Engineer: How does an antibody grip a surface that mixes positive charges, a few acids, polar groups and exposed hydrophobic side chains? That is the problem at this site on bacterial small ribosomal subunit protein bS16.

The target is: MVKIRLRRVGARNKPMYRVVVADARSPRDGAFIEVIGHYNPLTEPATFAIDEEKALKWLSRGAKPTNTALSLLTKAGIMEKLESVSAGKVRAAKSEKVTTTTESKSTTEESSQ

The starting Fv is: VH: QVQLQESGPGLVKPSETLSLTCTVSGFSIRGKLLHWVRQAPGKGLEWLGVILDRIYENYNTPFTSRLTISVDTSKNQFSLKLSSVTAADTAVYYCARIDPEEEEHWGQGTLVTVSS VL: EIVLTQSPDFQSVTPKEKVTITCRASQSVEALLHWYQQKPDQSPKLLIKHASQLVSGIPSRFSGSGSGTDFTLTINSLEAEDAATYYCQQDDGEEFTFGQGTKLEIK

Co-folded model of the target and the binder:
Amino acid sequence: MVKIRLRRVGARNKPMYRVVVADARSPRDGAFIEVIGHYNPLTEPATFAIDEEKALKWLSRGAKPTNTALSLLTKAGIMEKLESVSAGKVRAAKSEKVTTTTESKSTTEESSQ
Amino acid sequence: QVQLQESGPGLVKPSETLSLTCTVSGFSIRGKLLHWVRQAPGKGLEWLGVILDRIYENYNTPFTSRLTISVDTSKNQFSLKLSSVTAADTAVYYCARIDPEEEEHWGQGTLVTVSS
Amino acid sequence: EIVLTQSPDFQSVTPKEKVTITCRASQSVEALLHWYQQKPDQSPKLLIKHASQLVSGIPSRFSGSGSGTDFTLTINSLEAEDAATYYCQQDDGEEFTFGQGTKLEIK
């Protein structure tokens, strides 16, 4: 299982972070698979950037974000884009809307107005 | 004026399903991280779970088999269902919008008692 | 699961005194630790985010420090209105975790 989490960088008492993808079994300060962004909570407002393509790749493979990572992904608009990237898959499945209650998040599809 | 308001039955029998709704005004729940938190009488705060639209949901581990959080964007509401309740589920239940980089908003809480 | 343990559980204090509350995490949470105030019959209110950043609108008598596993909330000159229960909370894990709380009362 793969997670998206924060990894501390920078000096003692200056918490700056990379946003990383890691195996859930890895130690928190151990090896990770890929860096996908950075986060500096010390600025006002906080500054961060996330590589959208990398984030969408791992999220669509089922990577599970920690709560702080989820907040950053949401603010970056990546979670909204994840919904739109899956729109093709949702369209392919939506003809079975009544019977698709077992088919993941696509049940949130907007009813035609 | 932002408001979150919990509603639902205040008394639930053991083994039944606890059902609560959070009604939100002052902002759209679409695209927002929405949480449920509870507090047993005289005890501390216990996080239950988070939902983002129909894209993402996560639950506190002890509750994964009993807890469902859902959204109804058309009514600007989100809901909690906790199955197979016992007296240990007696608590004040809060809905909240929690985000460390945004303004937080909490409901006033509603007491649910599990008793025969 | 990351367990947060606060100390003390309860403290009775005199106005104008300095109050210190500690929070210890069972494993490092970096600086992703926050402090909440909850007054009787009210919902929780965020005071400090990221261990040491005072939330806008919160009185400057509140301050926070710490990193890793050991964290401190300080009230430098206690006011009567500060009688409340205080919670630390972490969000570096997959799940939010709260400390058990520290209740402050005014003598």

Analyst: The structures and outcomes here come from a structural model and are plausible predictions, unverified by measurement. Numbering is sequential along each chain. Binder residues carry VH or VL, and the others belong to the target.

Engineer: What does VH Arg54 to Lys do in CDR-H2?

Analyst: Predicted affinity is about unchanged, so the start remains the running best. Arginine rests against Thr107, while lysine only grazes Glu83. Neither contact seems to contribute much.

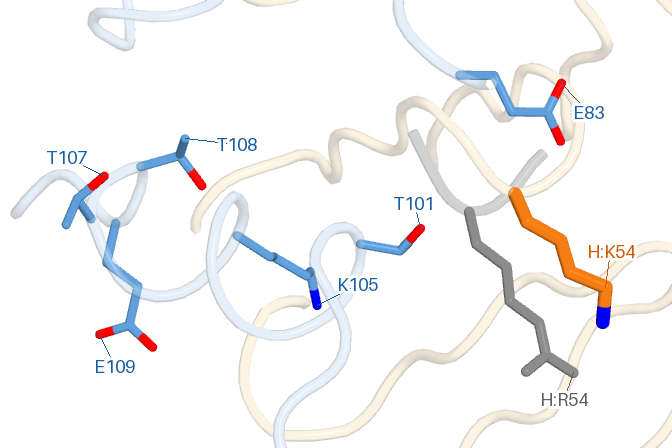
VH Arg54 to Lys near Glu83 and Thr107, with the old side chain gray, the new one orange and target residues blue. These views use one predicted model apiece and draw its polar contacts as dashes; a bond that most other predictions lack is treated as absent in the text.

Engineer: And VL Asp91 to Ser, in CDR-L3?

Analyst: Predicted affinity is far higher, and this becomes the running best. Both residues make the same hydrogen bonds to Thr68, so those don't explain it. The pose shifts, bringing VH Leu33 against Thr74 and separating VL Glu94 from Lys3. A small, neutral side chain may fit more easily beside the helix carrying Thr68.

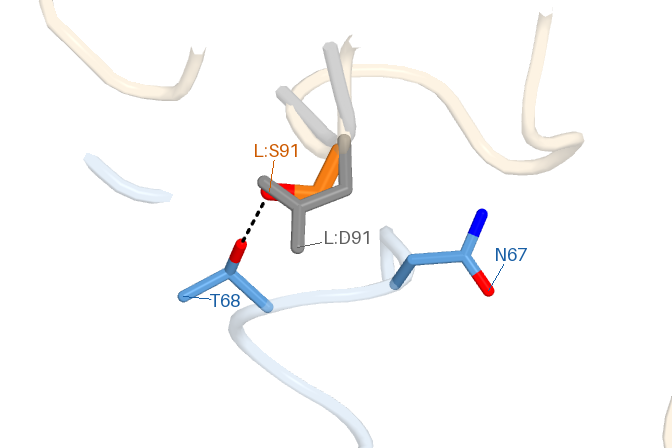
VL Asp91 to Ser beside Asn67 and Thr68.

Engineer: Next door, what about VL Asp92 to Gln?

Analyst: That design ranks far worse. Salt bridges to Arg5 and Arg28 give way to a hydrogen bond with the Leu6 backbone. A neutral amide probably cannot replace the charge pairing, and the aspartate stays.

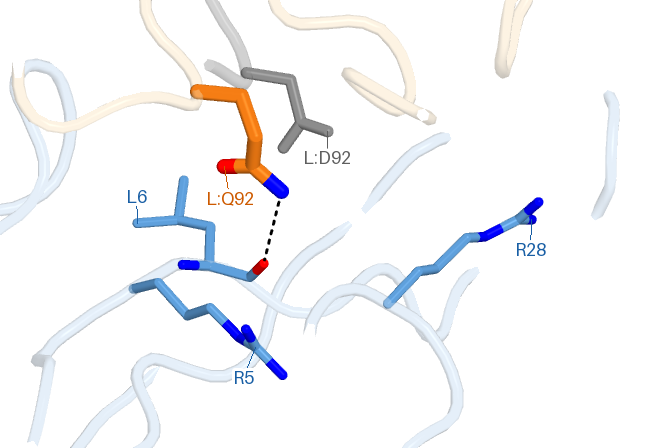
VL Asp92 to Gln with Arg5, Leu6 and Arg28.

Engineer: How does VH Glu101 to Gln fare in CDR-H3?

Analyst: It is predicted to be tolerated, without displacing the running best. Glutamine keeps the hydrogen bond and packing with Tyr39, adds a hydrogen bond to Ser71 and lies against Lys75. The glutamate's charge apparently adds little.

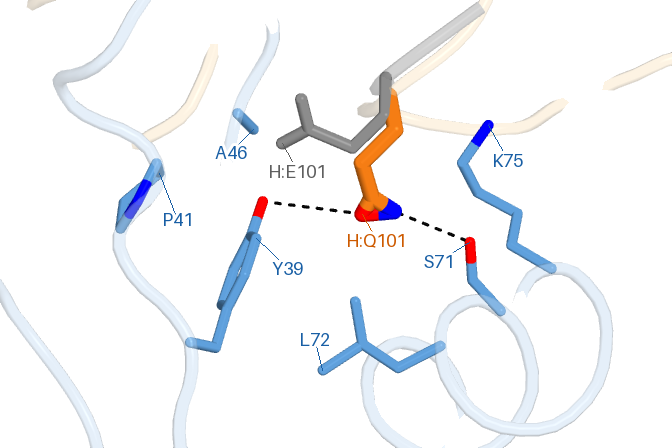
VH Glu101 to Gln among Tyr39, Ser71 and Lys75.

Engineer: What about VL Glu94 to Asp, in CDR-L3?

Analyst: Predicted affinity decreases, so glutamate stays. Both acids touch Lys64 and make a backbone hydrogen bond to Asn67, and aspartate even gains a salt bridge to Lys3. The contacts don't account for the loss.

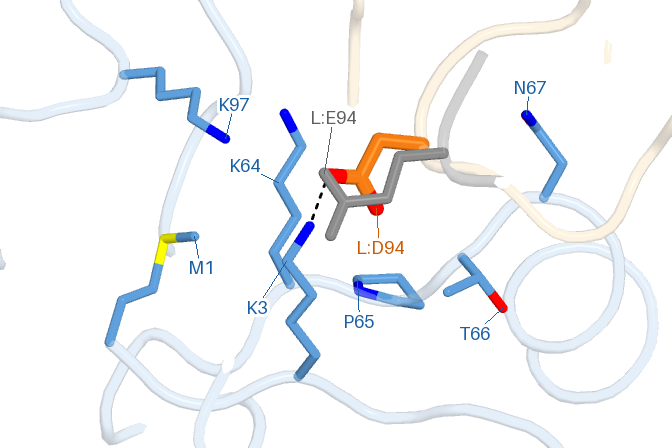
VL Glu94 to Asp near Lys3, Lys64 and Asn67.

Engineer: And VL Glu30 to Arg, in CDR-L1?

Analyst: It is predicted to be severely damaging and is dropped. Glutamate lies against Tyr17 and forms a salt bridge with Arg28. The variant cannot be placed reliably, so repulsion from the target's nearby arginines is only an inference.

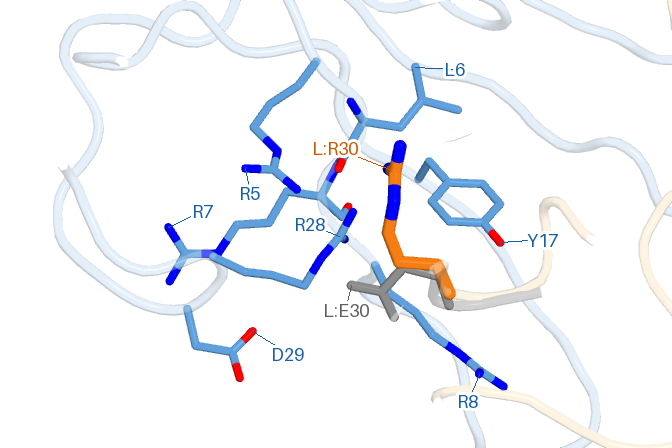
VL Glu30 to Arg, overlaid on the earlier pose, near Arg8, Tyr17 and Arg28.

Engineer: Back in CDR-H3, what does VH Glu101 to Asp do?

Analyst: Predicted affinity increases, and the edit joins VL Ser91 in the running best. Aspartate keeps the Tyr39 contacts and, in a shifted pose, adds packing against Ala46 and a salt bridge to Lys75. Since glutamate and glutamine rank alike, the shorter chain may place the charge where it becomes useful.

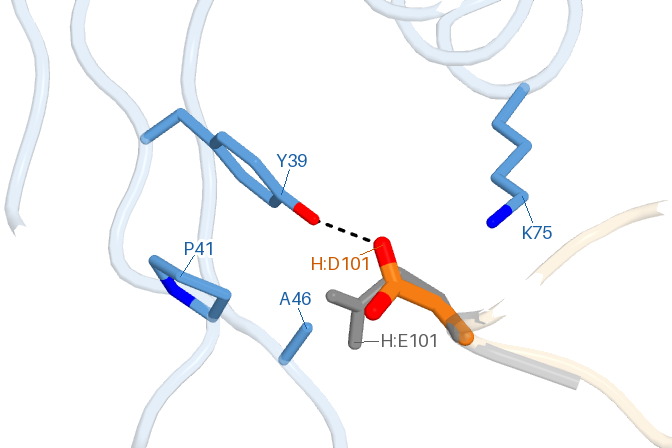
VH Glu101 to Asp with Tyr39, Ala46 and Lys75.

Engineer: What of VH Tyr59 to Lys, in CDR-H2?

Analyst: The design ranks about the same and isn't carried forward. Neither side chain holds a lasting contact with the target, which probably explains the indifference.

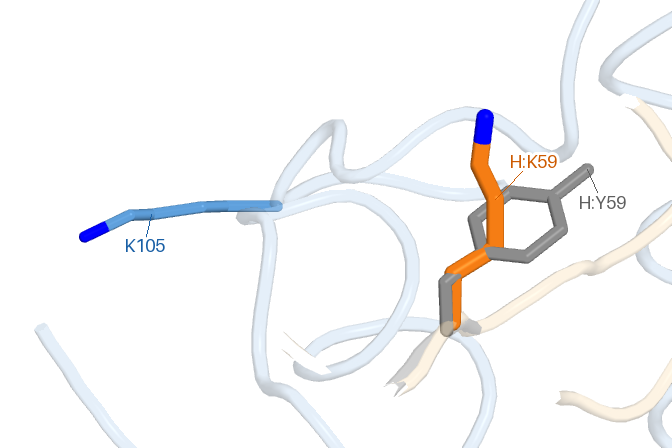
VH Tyr59 to Lys, shown with Lys105.

Engineer: And VH Leu52 to Tyr, in that loop?

Analyst: Predicted affinity holds level, so leucine stays. Both residues sit against Thr74 and Met79. Tyrosine adds a hydrogen bond to the Glu80 backbone, but VH Ile55 loses touch with Met79, and the changes may cancel.

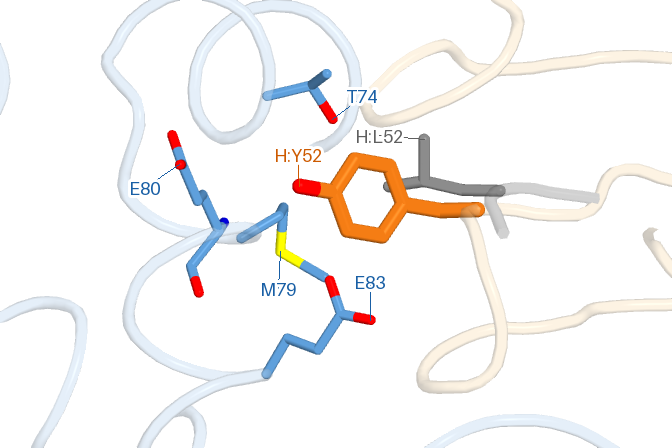
VH Leu52 to Tyr beside Thr74, Met79 and Glu80.

Engineer: How about VH Leu33 to Pro, in CDR-H1?

Analyst: It is predicted to be tolerated, leaving the running best unchanged. Proline still meets Leu70 and Thr74 but no longer Ser71, which also loses its hydrogen bond with VH Asp99. The remaining nonpolar packing seems sufficient.

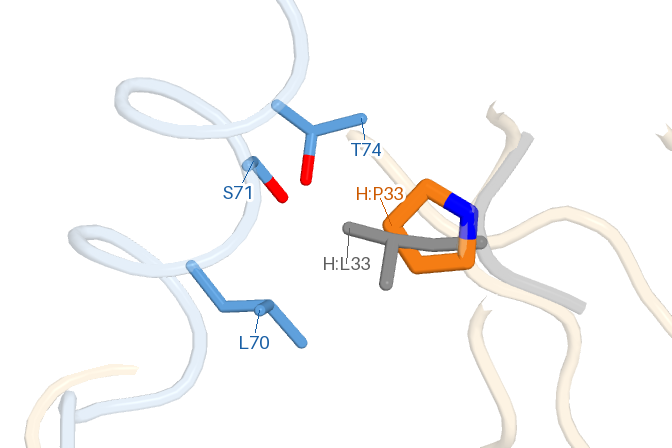
VH Leu33 to Pro with Leu70, Ser71 and Thr74.

Engineer: What happens with VH Tyr56 to Ser, in CDR-H2?

Analyst: Predicted affinity is far lower, so tyrosine is retained. Its ring covers Pro65, Leu70 and Met79, whereas serine only brushes the latter two. This hydrophobic patch probably needs a broad side chain over it.

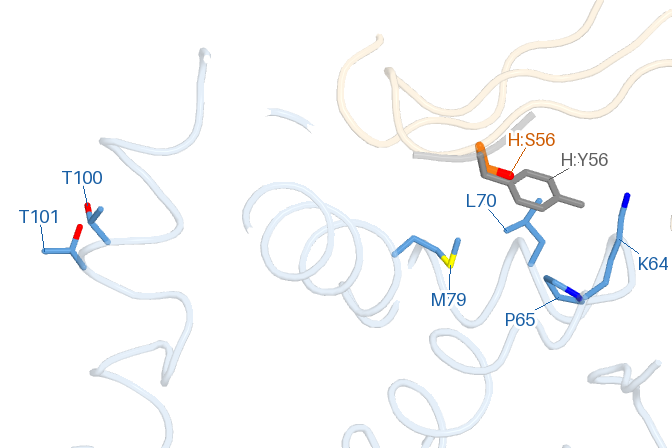
VH Tyr56 to Ser near Pro65, Leu70 and Met79.

Engineer: And its neighbour, VH Glu57 to Ser?

Analyst: There is no appreciable change in predicted affinity, and the edit is left out. Glutamate just skims Ser104 and Lys105, and serine has no stable partner, so there seems little to lose.

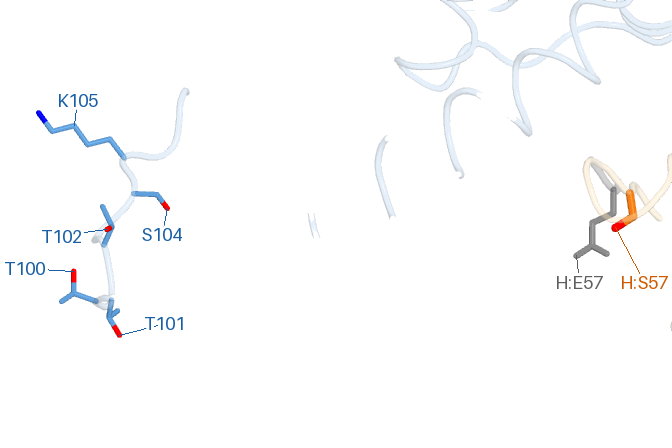
VH Glu57 to Ser, shown with Ser104 and Lys105.

Engineer: What does VL Glu30 to Asp do in CDR-L1?

Analyst: It is predicted to boost binding and enters the running best. In the preceding pose, glutamate touches Tyr17 but has no salt bridge. Aspartate nestles among Arg8, Tyr17 and Arg28, pairing with Arg8 and hydrogen bonding to Tyr17. The shorter acid seems to suit this basic patch, although the like-charged Asp29 remains close.

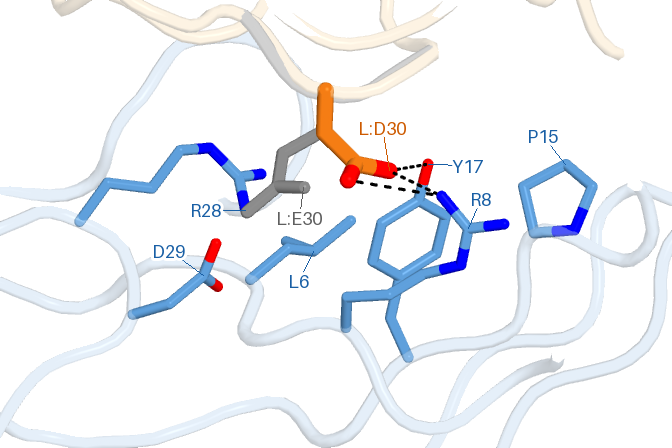
VL Glu30 to Asp among Arg8, Tyr17, Arg28 and Asp29.

Engineer: And VL Leu32 to Ile, in the same loop?

Analyst: That ranks worse, so leucine stays. Both reach Leu6 and Tyr17, but isoleucine misses Thr68. VL Asp30 also switches its salt bridge from Arg8 to Arg28 and loses its hydrogen bond to Tyr17. Branching nearer the backbone may spoil the fit.

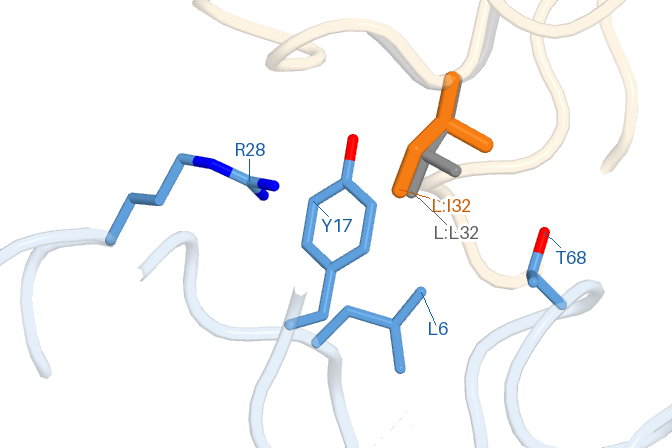
VL Leu32 to Ile with Leu6, Tyr17 and Thr68.

Engineer: How does VL Ser91 to Asn fare in CDR-L3?

Analyst: Predicted affinity is lower, and serine is kept. The hydrogen bonds to Thr68 persist, but the pose moves and VL Asp30 no longer rests against Arg28. Both asparagine and aspartate trail serine, suggesting that size matters here beyond any effect of charge.

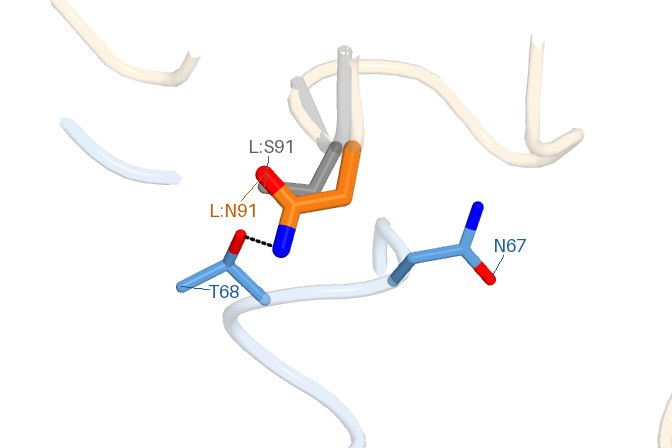
VL Ser91 to Asn beside Asn67 and Thr68.

Engineer: What about VL Val29 to Asn, in CDR-L1?

Analyst: It is predicted to diminish binding and is set aside. Valine hardly reaches Arg28, and asparagine makes no persistent contact. However, neighbouring VL Asp30 loses its Arg8 salt bridge and meets Tyr17 only through a backbone hydrogen bond. Valine may therefore help hold the loop in shape.

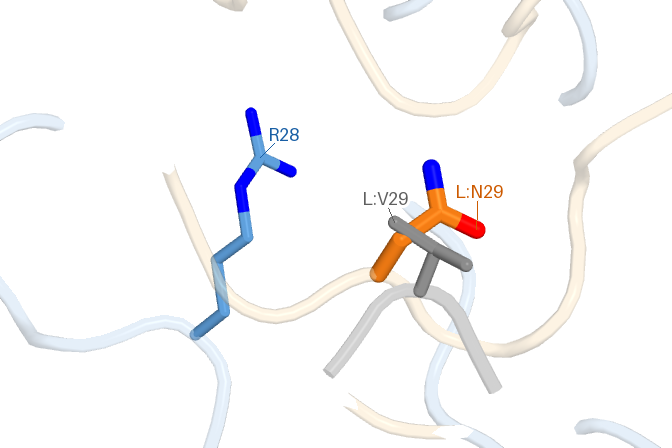
VL Val29 to Asn near Arg28.

Engineer: Which design comes out best overall?

Analyst: The one combining VL Asp91 to Ser, VH Glu101 to Asp and VL Glu30 to Asp. Its predicted affinity is far higher than the start's, and its interface is modelled with confidence.

Its sequence is: VH: QVQLQESGPGLVKPSETLSLTCTVSGFSIRGKLLHWVRQAPGKGLEWLGVILDRIYENYNTPFTSRLTISVDTSKNQFSLKLSSVTAADTAVYYCARIDPDEEEHWGQGTLVTVSS VL: EIVLTQSPDFQSVTPKEKVTITCRASQSVDALLHWYQQKPDQSPKLLIKHASQLVSGIPSRFSGSGSGTDFTLTINSLEAEDAATYYCQQSDGEEFTFGQGTKLEIK

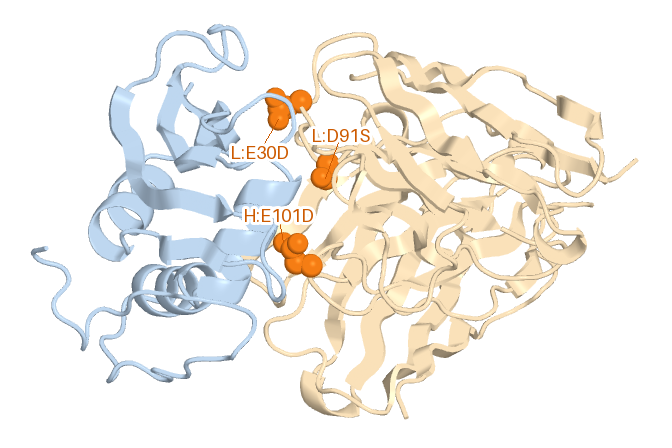
The whole final complex, with the target pale blue, the binder pale orange and side chains that differ from the start as orange spheres.

Engineer: So what does this target want from a binder?

Analyst: The predictions favor acids of suitable length facing its basic residues: VL Asp30 at Arg8, VL Asp92 at Arg28 and VH Asp101 at Lys75, but the longer VL Glu94 near Lys3 and Lys64. They also favor small VL Ser91 beside Thr68, broad VH Tyr56 over the hydrophobic patch, VL Leu32 spanning Leu6, Tyr17 and Thr68, and VL Val29 as a likely loop support.

VH positions 33, 52, 54, 57 and 59 accept the substitutions tried with little predicted effect. The changes to avoid, on these predictions, are arginine at VL 30, neutralizing VL 92, enlarging VL 91, shortening VL 94, shrinking VH 56, and disturbing the hydrophobic residues around VL Asp30.